Q: What surface does this minibinder cover on its target, a VLRF1 domain-containing protein from Aquiflexum?

Target: MFWRKINRNSAQKLINTYQKNEFSLALDKKKRTITFYGSNDDKIFKIRFAINVDFDQESRKIVELDFQNHIILIIKSGIASIAFFENRQLIDHKVFRAYMVRKKQGKSQIKYLKTKGKSRAGSRVRLQETIDFFENINQRLLGYFNEYRIDTIAFSCSQTLIPYFFQSKTLTPFDKKDDRIYKIPKHIDSGTHENLMAVNSQLFECYLYVYEEENPDLNHSDQNDEFDPDEGKEENW

Starting binder: MRRRRRRRSRELEELRRRFREFLQEYHREYHRLFDRLYDGDDDDRRNEREWEEFQEEYREAYEEFREELRELRRRR

In silico complex, binder last:
Amino acid sequence: MFWRKINRNSAQKLINTYQKNEFSLALDKKKRTITFYGSNDDKIFKIRFAINVDFDQESRKIVELDFQNHIILIIKSGIASIAFFENRQLIDHKVFRAYMVRKKQGKSQIKYLKTKGKSRAGSRVRLQETIDFFENINQRLLGYFNEYRIDTIAFSCSQTLIPYFFQSKTLTPFDKKDDRIYKIPKHIDSGTHENLMAVNSQLFECYLYVYEEENPDLNHSDQNDEFDPDEGKEENW
Amino acid sequence: MRRRRRRRSRELEELRRRFREFLQEYHREYHRLFDRLYDGDDDDRRNEREWEEFQEEYREAYEEFREELRELRRRR
Repeated sequence: MFWRKINRNSAQKLINTYQKNEFSLALDKKKRTITFYGSNDDKIFKIRFAINVDFDQESRKIVELDFQNHIILIIKSGIASIAFFENRQLIDHKVFRAYMVRKKQGKSQIKYLKTKGKSRAGSRVRLQETIDFFENINQRLLGYFNEYRIDTIAFSCSQTLIPYFFQSKTLTPFDKKDDRIYKIPKHIDSGTHENLMAVNSQLFECYLYVYEEENPDLNHSDQNDEFDPDEGKEENW
Repeated sequence: MRRRRRRRSRELEELRRRFREFLQEYHREYHRLFDRLYDGDDDDRRNEREWEEFQEEYREAYEEFREELRELRRRR
């Protein structure tokens, strides 16, 4: 499997080409992907849509959305980045940090607990820091939802942290089934401000994932629109 | 002083309540209009106009809400 950036018109042309009855289509709303399957259920290709479009499964048309407010929320162990964009303009950005206790046993975890002097007391302090971390994130999210129309929640969170995020005392202003959630793919997610701006740029691109690599319709060597990940990227100078 | 702060707090809560109702209607209309946008040949142009009008009208209403919120915060 390989993947590349694809412009909207080329994506629509591919969708139209595979419109015939022998190809089946699966839509994943949270990944913003459509997957095309051959007659034997083998994956042919997948398209991931930019957040400023919507896809109508019945007509198979890509519809452009001109006005979009979105959140980027990336939660990793010990660090989270949140940004809010009103119609693509950055309005707010925050990085949250906490020292988290690992759930799996490890020597660094054991050493950290022992340096607190009382293992039970140290564990309660670290648990409280974990609780406060998610409280602070959800309080900031609540501020956005109270004052802005939110159209997309671009979200990445480590699986082990998801229960803590949604079970915070400050109620998350959306639930796991919210249709505004976009699951940020691993090849573009990041936990830093500099990477968050790169993530934001990539959210407005469509991507093609090719499983049938010998297919001439999908051969990337026929494309002039290859995206270099470093193209247009500003160095911190 | 205390009375002005309570009135401002009530106005903000009322504005947020109206905003939540607006957002609920926006999301319902978004799905309704999007689902029918390309559902038939004879209606496609009318449906496209309705979709565009919906987007424009709700963007304008949202911008009015944002302005109303800014005005409420400027008053002391």

A: Its two helices lie across target strands bearing Asp54 to Asp56, Val63, Asn69 and Glu86, loop residues Leu65 and Phe67, and a helix running into a loop from Phe145 to Asp151. All structures and outcomes here are computed predictions, not measurements. Each candidate is compared with the template, the best binder so far.

Q: What does Phe19Leu + Glu57Asn + Glu60Arg + Glu64Gln do? Phe19 rests against target Asn146, Glu147 and Tyr148; the glutamates make no lasting contact.

A: By the model, it is far less likely to bind, and no reliable placement emerges. Losing three negative charges may matter, but the contacts do not identify a cause.

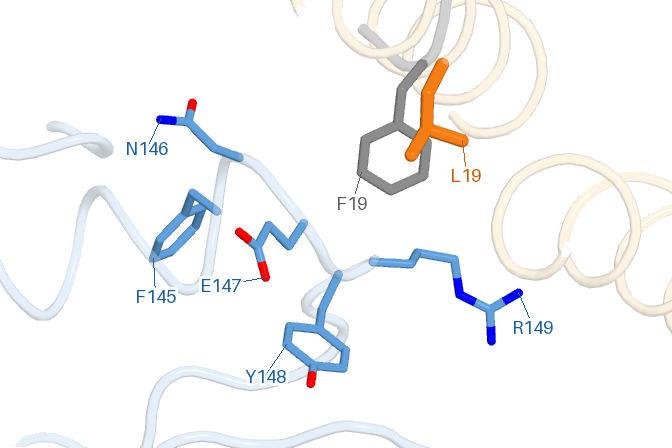
Phe19Leu overlaid on the template's pose near target Asn146 to Tyr148, with the old side chain gray, the new orange and target residues blue. Only one of the repeated predictions is pictured each time, with dashes for its possible hydrogen bonds; only those that persist from model to model count as bonds in the text.

Q: And Ser9Arg + Leu23Thr? Ser9 has no regular partner, while Leu23 leans on target Arg149.

A: This candidate is predicted to be more likely to bind, and becomes the template. Arg9 stays free and Thr23 keeps the Arg149 contact. Binder His27 gains a hydrogen bond to the target's Ile150 backbone, and binder Tyr62 now packs against target Glu86. The smaller threonine may let the helix settle closer, though neither change is isolated.

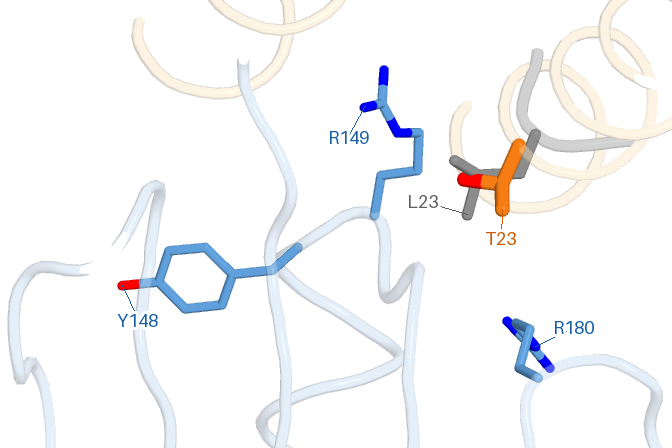
Leu23Thr beside target Tyr148, Arg149 and Arg180.

Q: What about Tyr26Glu + Trp51Gln? Tyr26 lies against target Arg149, and Trp51 grazes target Val63 and Leu65.

A: Binding becomes much less likely, and the model cannot place the binder with confidence. Glutamate could in principle pair with arginine, but a ring's broad face may suit Arg149 better. Losing tryptophan could also contribute.

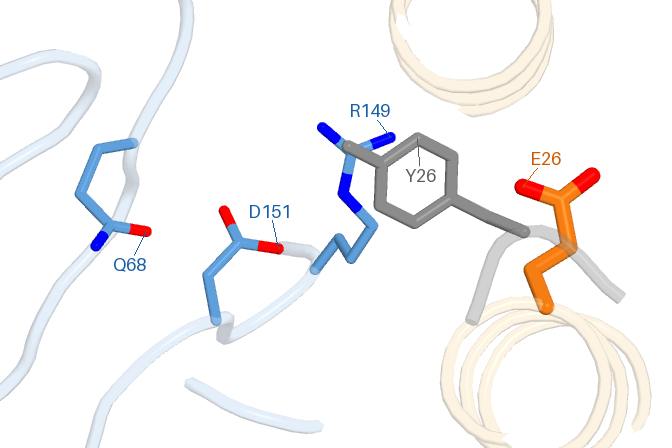
Tyr26Glu near target Arg149 and Asp151.

Q: How does Tyr30Lys + His31Arg fare? Tyr30 hydrogen-bonds to target Asp54 and covers Leu65; His31 brushes target Asp179.

A: The model rates it less likely to bind. Lys30 forms a salt bridge with Asp54 but leaves Leu65, and Arg31 sits near the target's like-charged Lys29. Binder Trp51 gains contact with target Val63 and the Glu64 backbone, while binder Leu37 loses Val63. Repulsion and lost packing plausibly outweigh the gains.

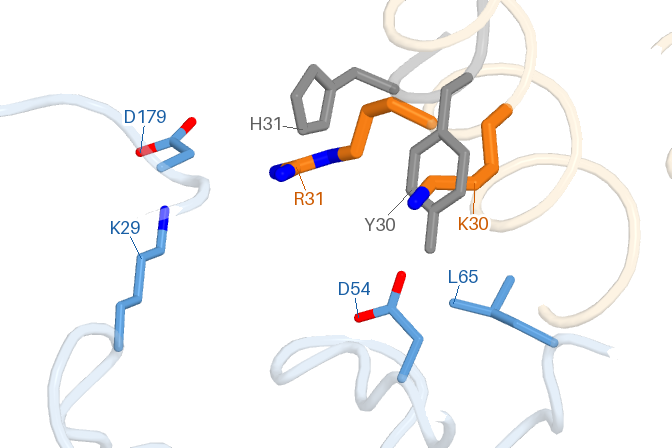
Tyr30Lys + His31Arg among target Lys29, Asp54, Leu65 and Asp179.

Q: Consider Tyr26Met + Tyr38Phe + Gln55Pro + Tyr62Lys. On the target, Tyr26 meets Arg149, Tyr38 meets Ser59 and Lys61, and Gln55 skims Asp66. Tyr62 packs against target Phe67, Glu86, Tyr148 and Arg149, hydrogen-bonding to Asn69 and Glu86.

A: The predicted chance of binding drops sharply, with no dependable pose. Lysine probably cannot replace both ring and hydroxyl at 62, and proline may disrupt the second helix.

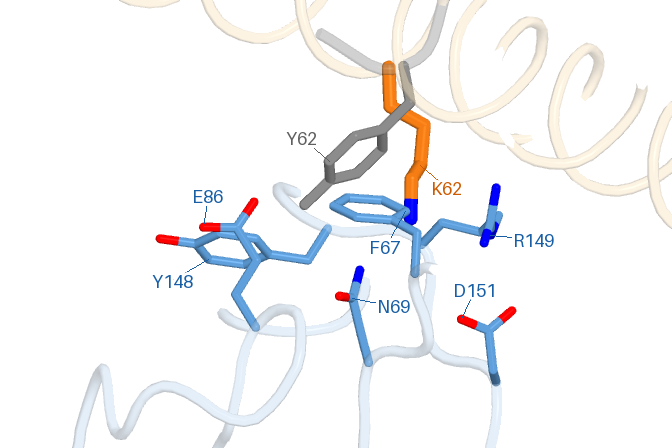
Tyr62Lys overlaid on the template's pose near target Phe67, Asn69, Glu86 and Tyr148.

Q: What happens with Phe34Ile + Asp35Glu + Tyr38Glu + Leu69Glu? Phe34 spans target Asp54, Phe55, Asp56 and Val63. Asp35 grazes target Asp56, Tyr38 touches target Ser59 and Lys61, and Leu69 touches target Glu147.

A: It is far less likely to bind, by the model, which finds no convincing arrangement. Isoleucine may cover the strands poorly, and the added negative charges approach already acidic patches.

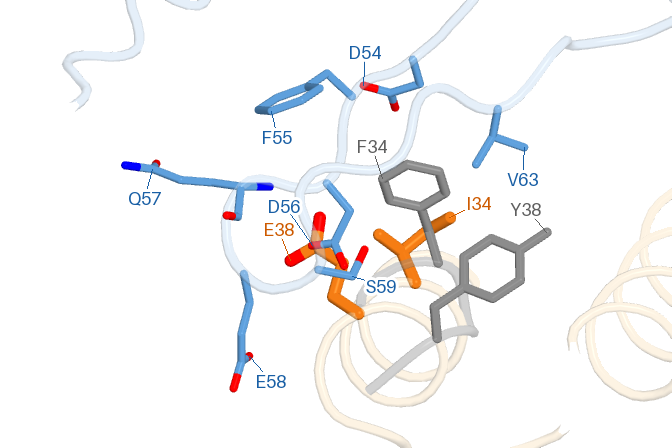
Phe34Ile + Tyr38Glu overlaid on the template's pose near target Asp54 to Ser59 and Val63.

Q: And Tyr38Leu + Arg66His? Tyr38 rests on target Ser59 and Lys61. Arg66 lies along target Tyr148, hydrogen-bonding to it and to the Glu147 backbone.

A: The model makes binding much less likely and leaves the binder's position uncertain. Histidine probably lacks the reach for arginine's hydrogen bonds, though the missing ring at 38 may matter too.

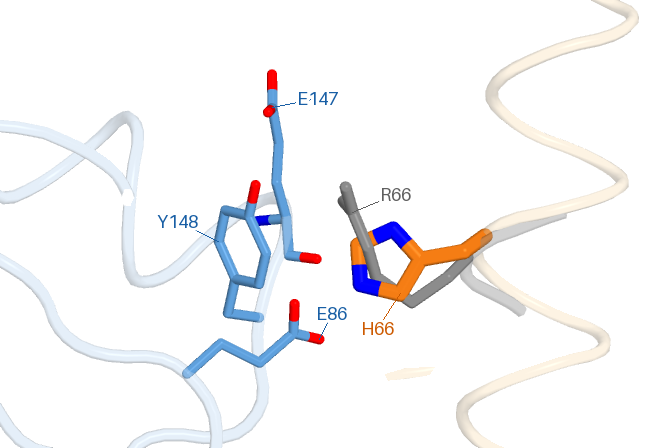
Arg66His overlaid on the template's pose beside target Glu86, Glu147 and Tyr148.

Q: How about Phe34Leu + Tyr38Arg + Arg59Glu + Arg73Gln? Phe34 covers target Asp54 to Asp56 and Val63, and Tyr38 meets target Ser59 and Lys61. Arg59 lies on target Phe67, and Arg73 forms a salt bridge with target Glu147.

A: Predicted binding is far less likely, without a trustworthy pose. Two rings disappear, and glutamine cannot keep the salt bridge, so several losses may add up.

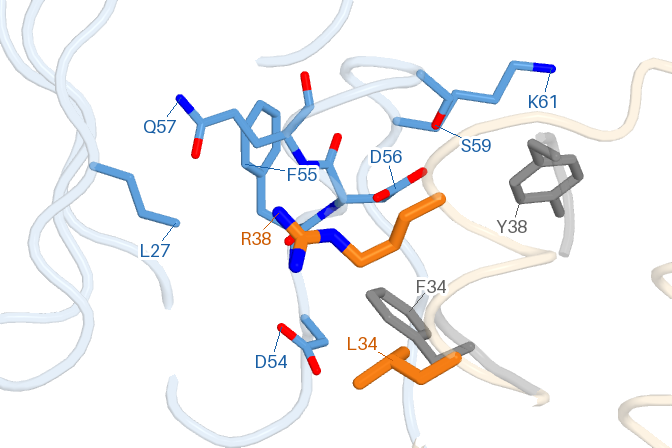
Phe34Leu + Tyr38Arg overlaid on the template's pose near target Asp54 to Asp56, Ser59 and Lys61.

Q: What of Leu37Phe + Tyr58Glu? Leu37 sits against target Val63, and Tyr58 only brushes target Arg149.

A: This pair leaves the binder much less likely to bind, by the model. Phe37 holds no lasting contact, Glu58 still only brushes Arg149, and binder Tyr38 loses target Lys61. The bulkier ring may fit poorly, or Tyr58 may help hold the binder's helices together.

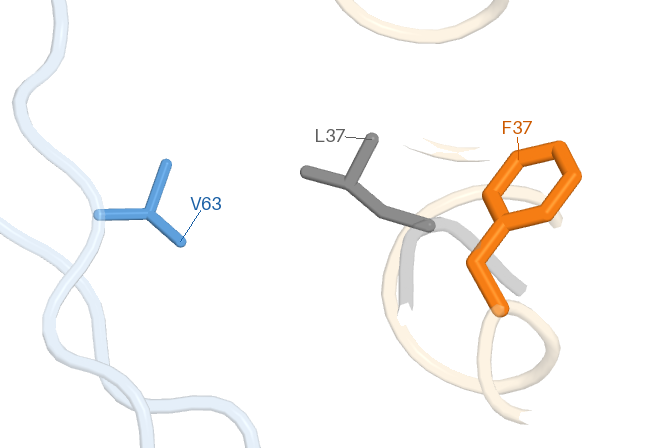
Leu37Phe beside target Val63.

Q: Take Arg16Leu + Phe19Tyr + Tyr26Ala + Asp39Ser. On the target, Arg16 touches Asn146, Phe19 spans Asn146 to Arg149, Tyr26 meets Arg149, and Asp39 skims Glu58.

A: The modelled likelihood of binding falls steeply, and no clear pose remains. Every candidate replacing Tyr26 so far fares this way, suggesting its ring matters, although other changes always accompany it.

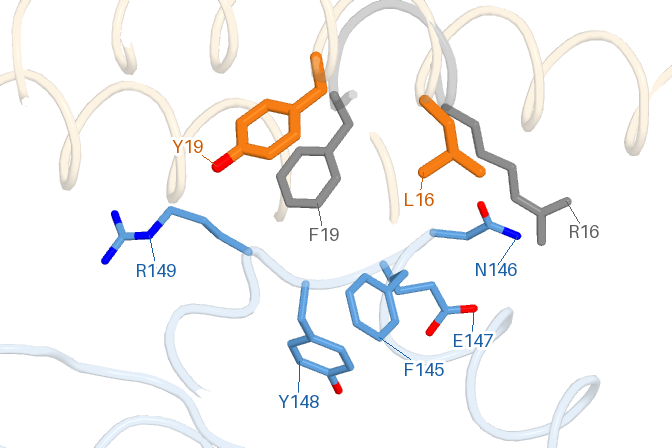
Phe19Tyr + Arg16Leu overlaid on the template's pose along target Phe145 to Arg149.

Q: And Phe34Tyr + Leu69Glu? Phe34 lies over target Asp54 to Asp56 and Val63, and Leu69 against target Glu147.

A: The model finds it far less likely to bind and cannot position it reliably. The added hydroxyl may crowd a close fit, while binder Glu69 could repel target Glu147.

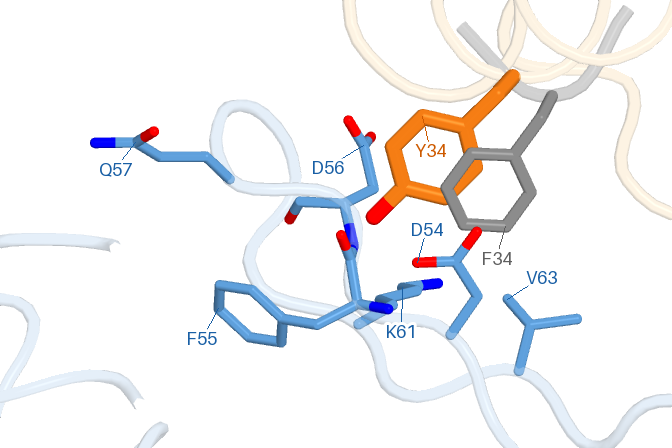
Phe34Tyr overlaid on the template's pose near target Asp54 to Asp56 and Val63.

Q: What does Leu15Trp + Phe19Leu + Gly40Glu + Asp44Gln do? Phe19 contacts target Asn146 to Arg149; the others have no steady partner.

A: Binding is more likely, by the model, so this becomes the template. Trp15 reaches target Glu147, Leu19 keeps Glu147 and Tyr148, and Glu40 and Gln44 stay free. Binder His27 switches its hydrogen bond from target Ile150 to Asp151. Tryptophan may compensate for the smaller leucine, though no change earns credit alone. Phe19Leu also appears in the first candidate, so its setting seems to matter.

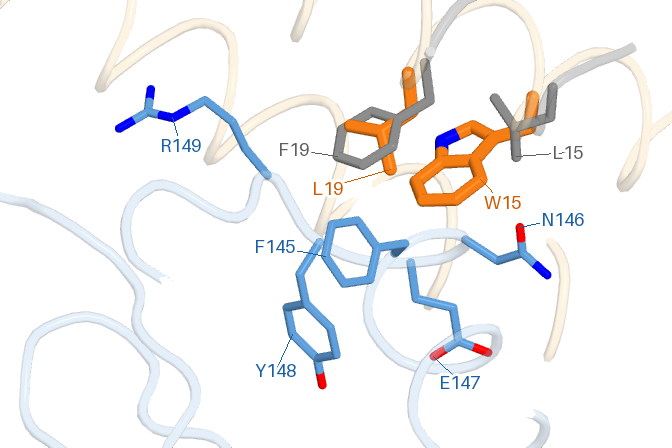
Phe19Leu + Leu15Trp beside target Glu147 and Tyr148.

Q: How does Phe22Asp + Phe34Tyr fare? Phe22 grazes target Arg149, and Phe34 covers target Asp54 to Asp56 and Val63.

A: It is predicted to be much less likely to bind, with no settled placement. Tyr34 again accompanies a steep decline, suggesting the hydroxyl fits poorly, but aspartate at 22 could also destabilize the helices.

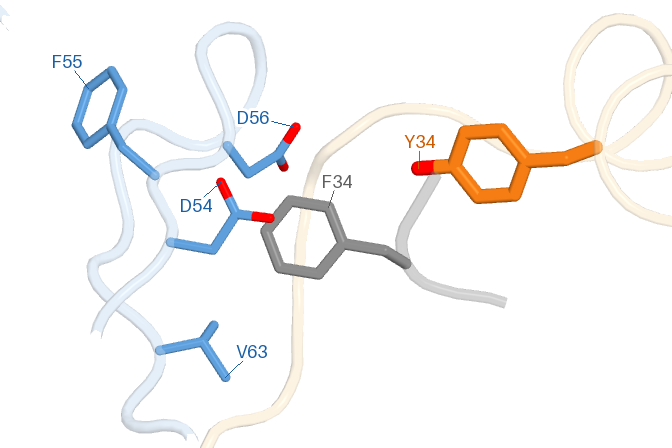
Phe34Tyr overlaid on the template's pose against target Asp54, Phe55, Asp56 and Val63.

Q: What about His27Phe + Tyr62Met? His27 hydrogen-bonds to target Asp151. Tyr62 nestles among target Phe67, Tyr148 and Arg149, hydrogen-bonding to Asn69 and Glu86.

A: The model puts binding as far less likely and offers no credible pose. Neither new side chain can donate those hydrogen bonds, so greasy bulk alone seems insufficient.

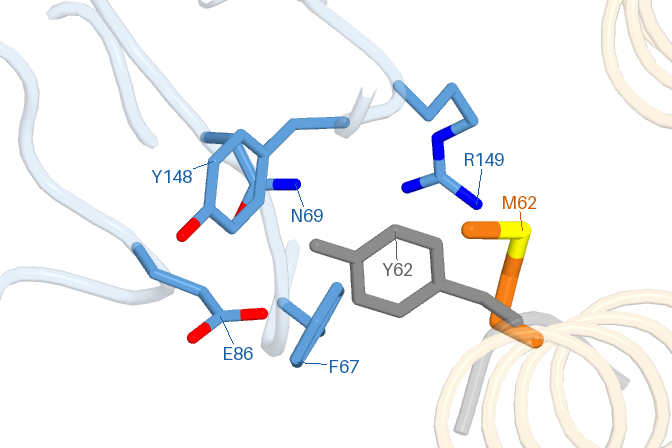
Tyr62Met overlaid on the template's pose among target Phe67, Asn69, Glu86, Tyr148 and Arg149.

Q: And Trp15His + His27Asp? Trp15 rests on target Glu147, and His27 hydrogen-bonds to target Asp151.

A: This candidate is much less likely to bind, by the model, and its placement is unresolved. Asp27 would probably repel Asp151, and histidine offers less packing surface than tryptophan.

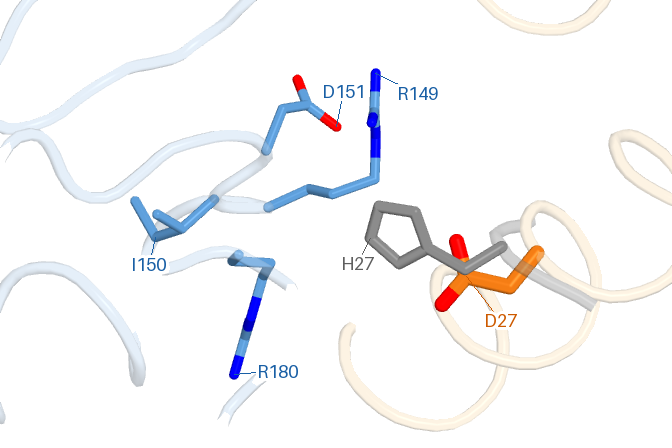
His27Asp near target Arg149, Ile150 and Asp151.

Q: Which design is best overall?

A: The one carrying Ser9Arg + Leu15Trp + Phe19Leu + Leu23Thr + Gly40Glu + Asp44Gln. The model places it confidently and rates it far more likely to bind than the start.

Final binder: MRRRRRRRRRELEEWRRRLREFTQEYHREYHRLFDRLYDEDDDQRRNEREWEEFQEEYREAYEEFREELRELRRRR

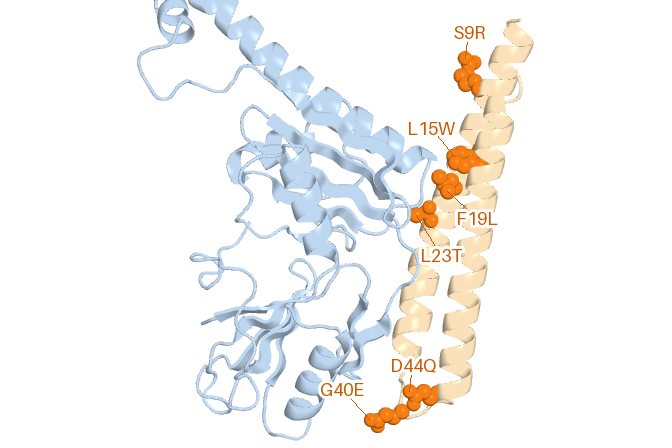
The final complex, with the target pale blue, the binder pale orange and side chains differing from the start as orange spheres.

Q: What does this target want from a binder?

A: The predictions favor broad side chains with well-placed hydrogen bonds, though changes always come in groups, so each preference is an inference. Over the target's strands, they favor binder Phe34 and Leu37 against Val63, Tyr30 linking Asp54 and Leu65, and Tyr38 beside Ser59 and Lys61. Binder Tyr62 appears central, its ring packing against target Phe67 and Tyr148 while its hydroxyl reaches Asn69 and Glu86.

Around target Glu147 and Tyr148, they favor large Trp15 with smaller Leu19, uncharged Leu69, and long arginines at 66 and 73. Target Arg149 suits binder Thr23 and Tyr26, and target Asp151 suits a hydrogen-bond donor such as His27.

They disfavor removing the rings at binder positions 26, 34 and 62, adding a hydroxyl at 34 or bulk at 37, and putting like charges together: acids facing target Glu147 or Asp151, or arginine beside target Lys29.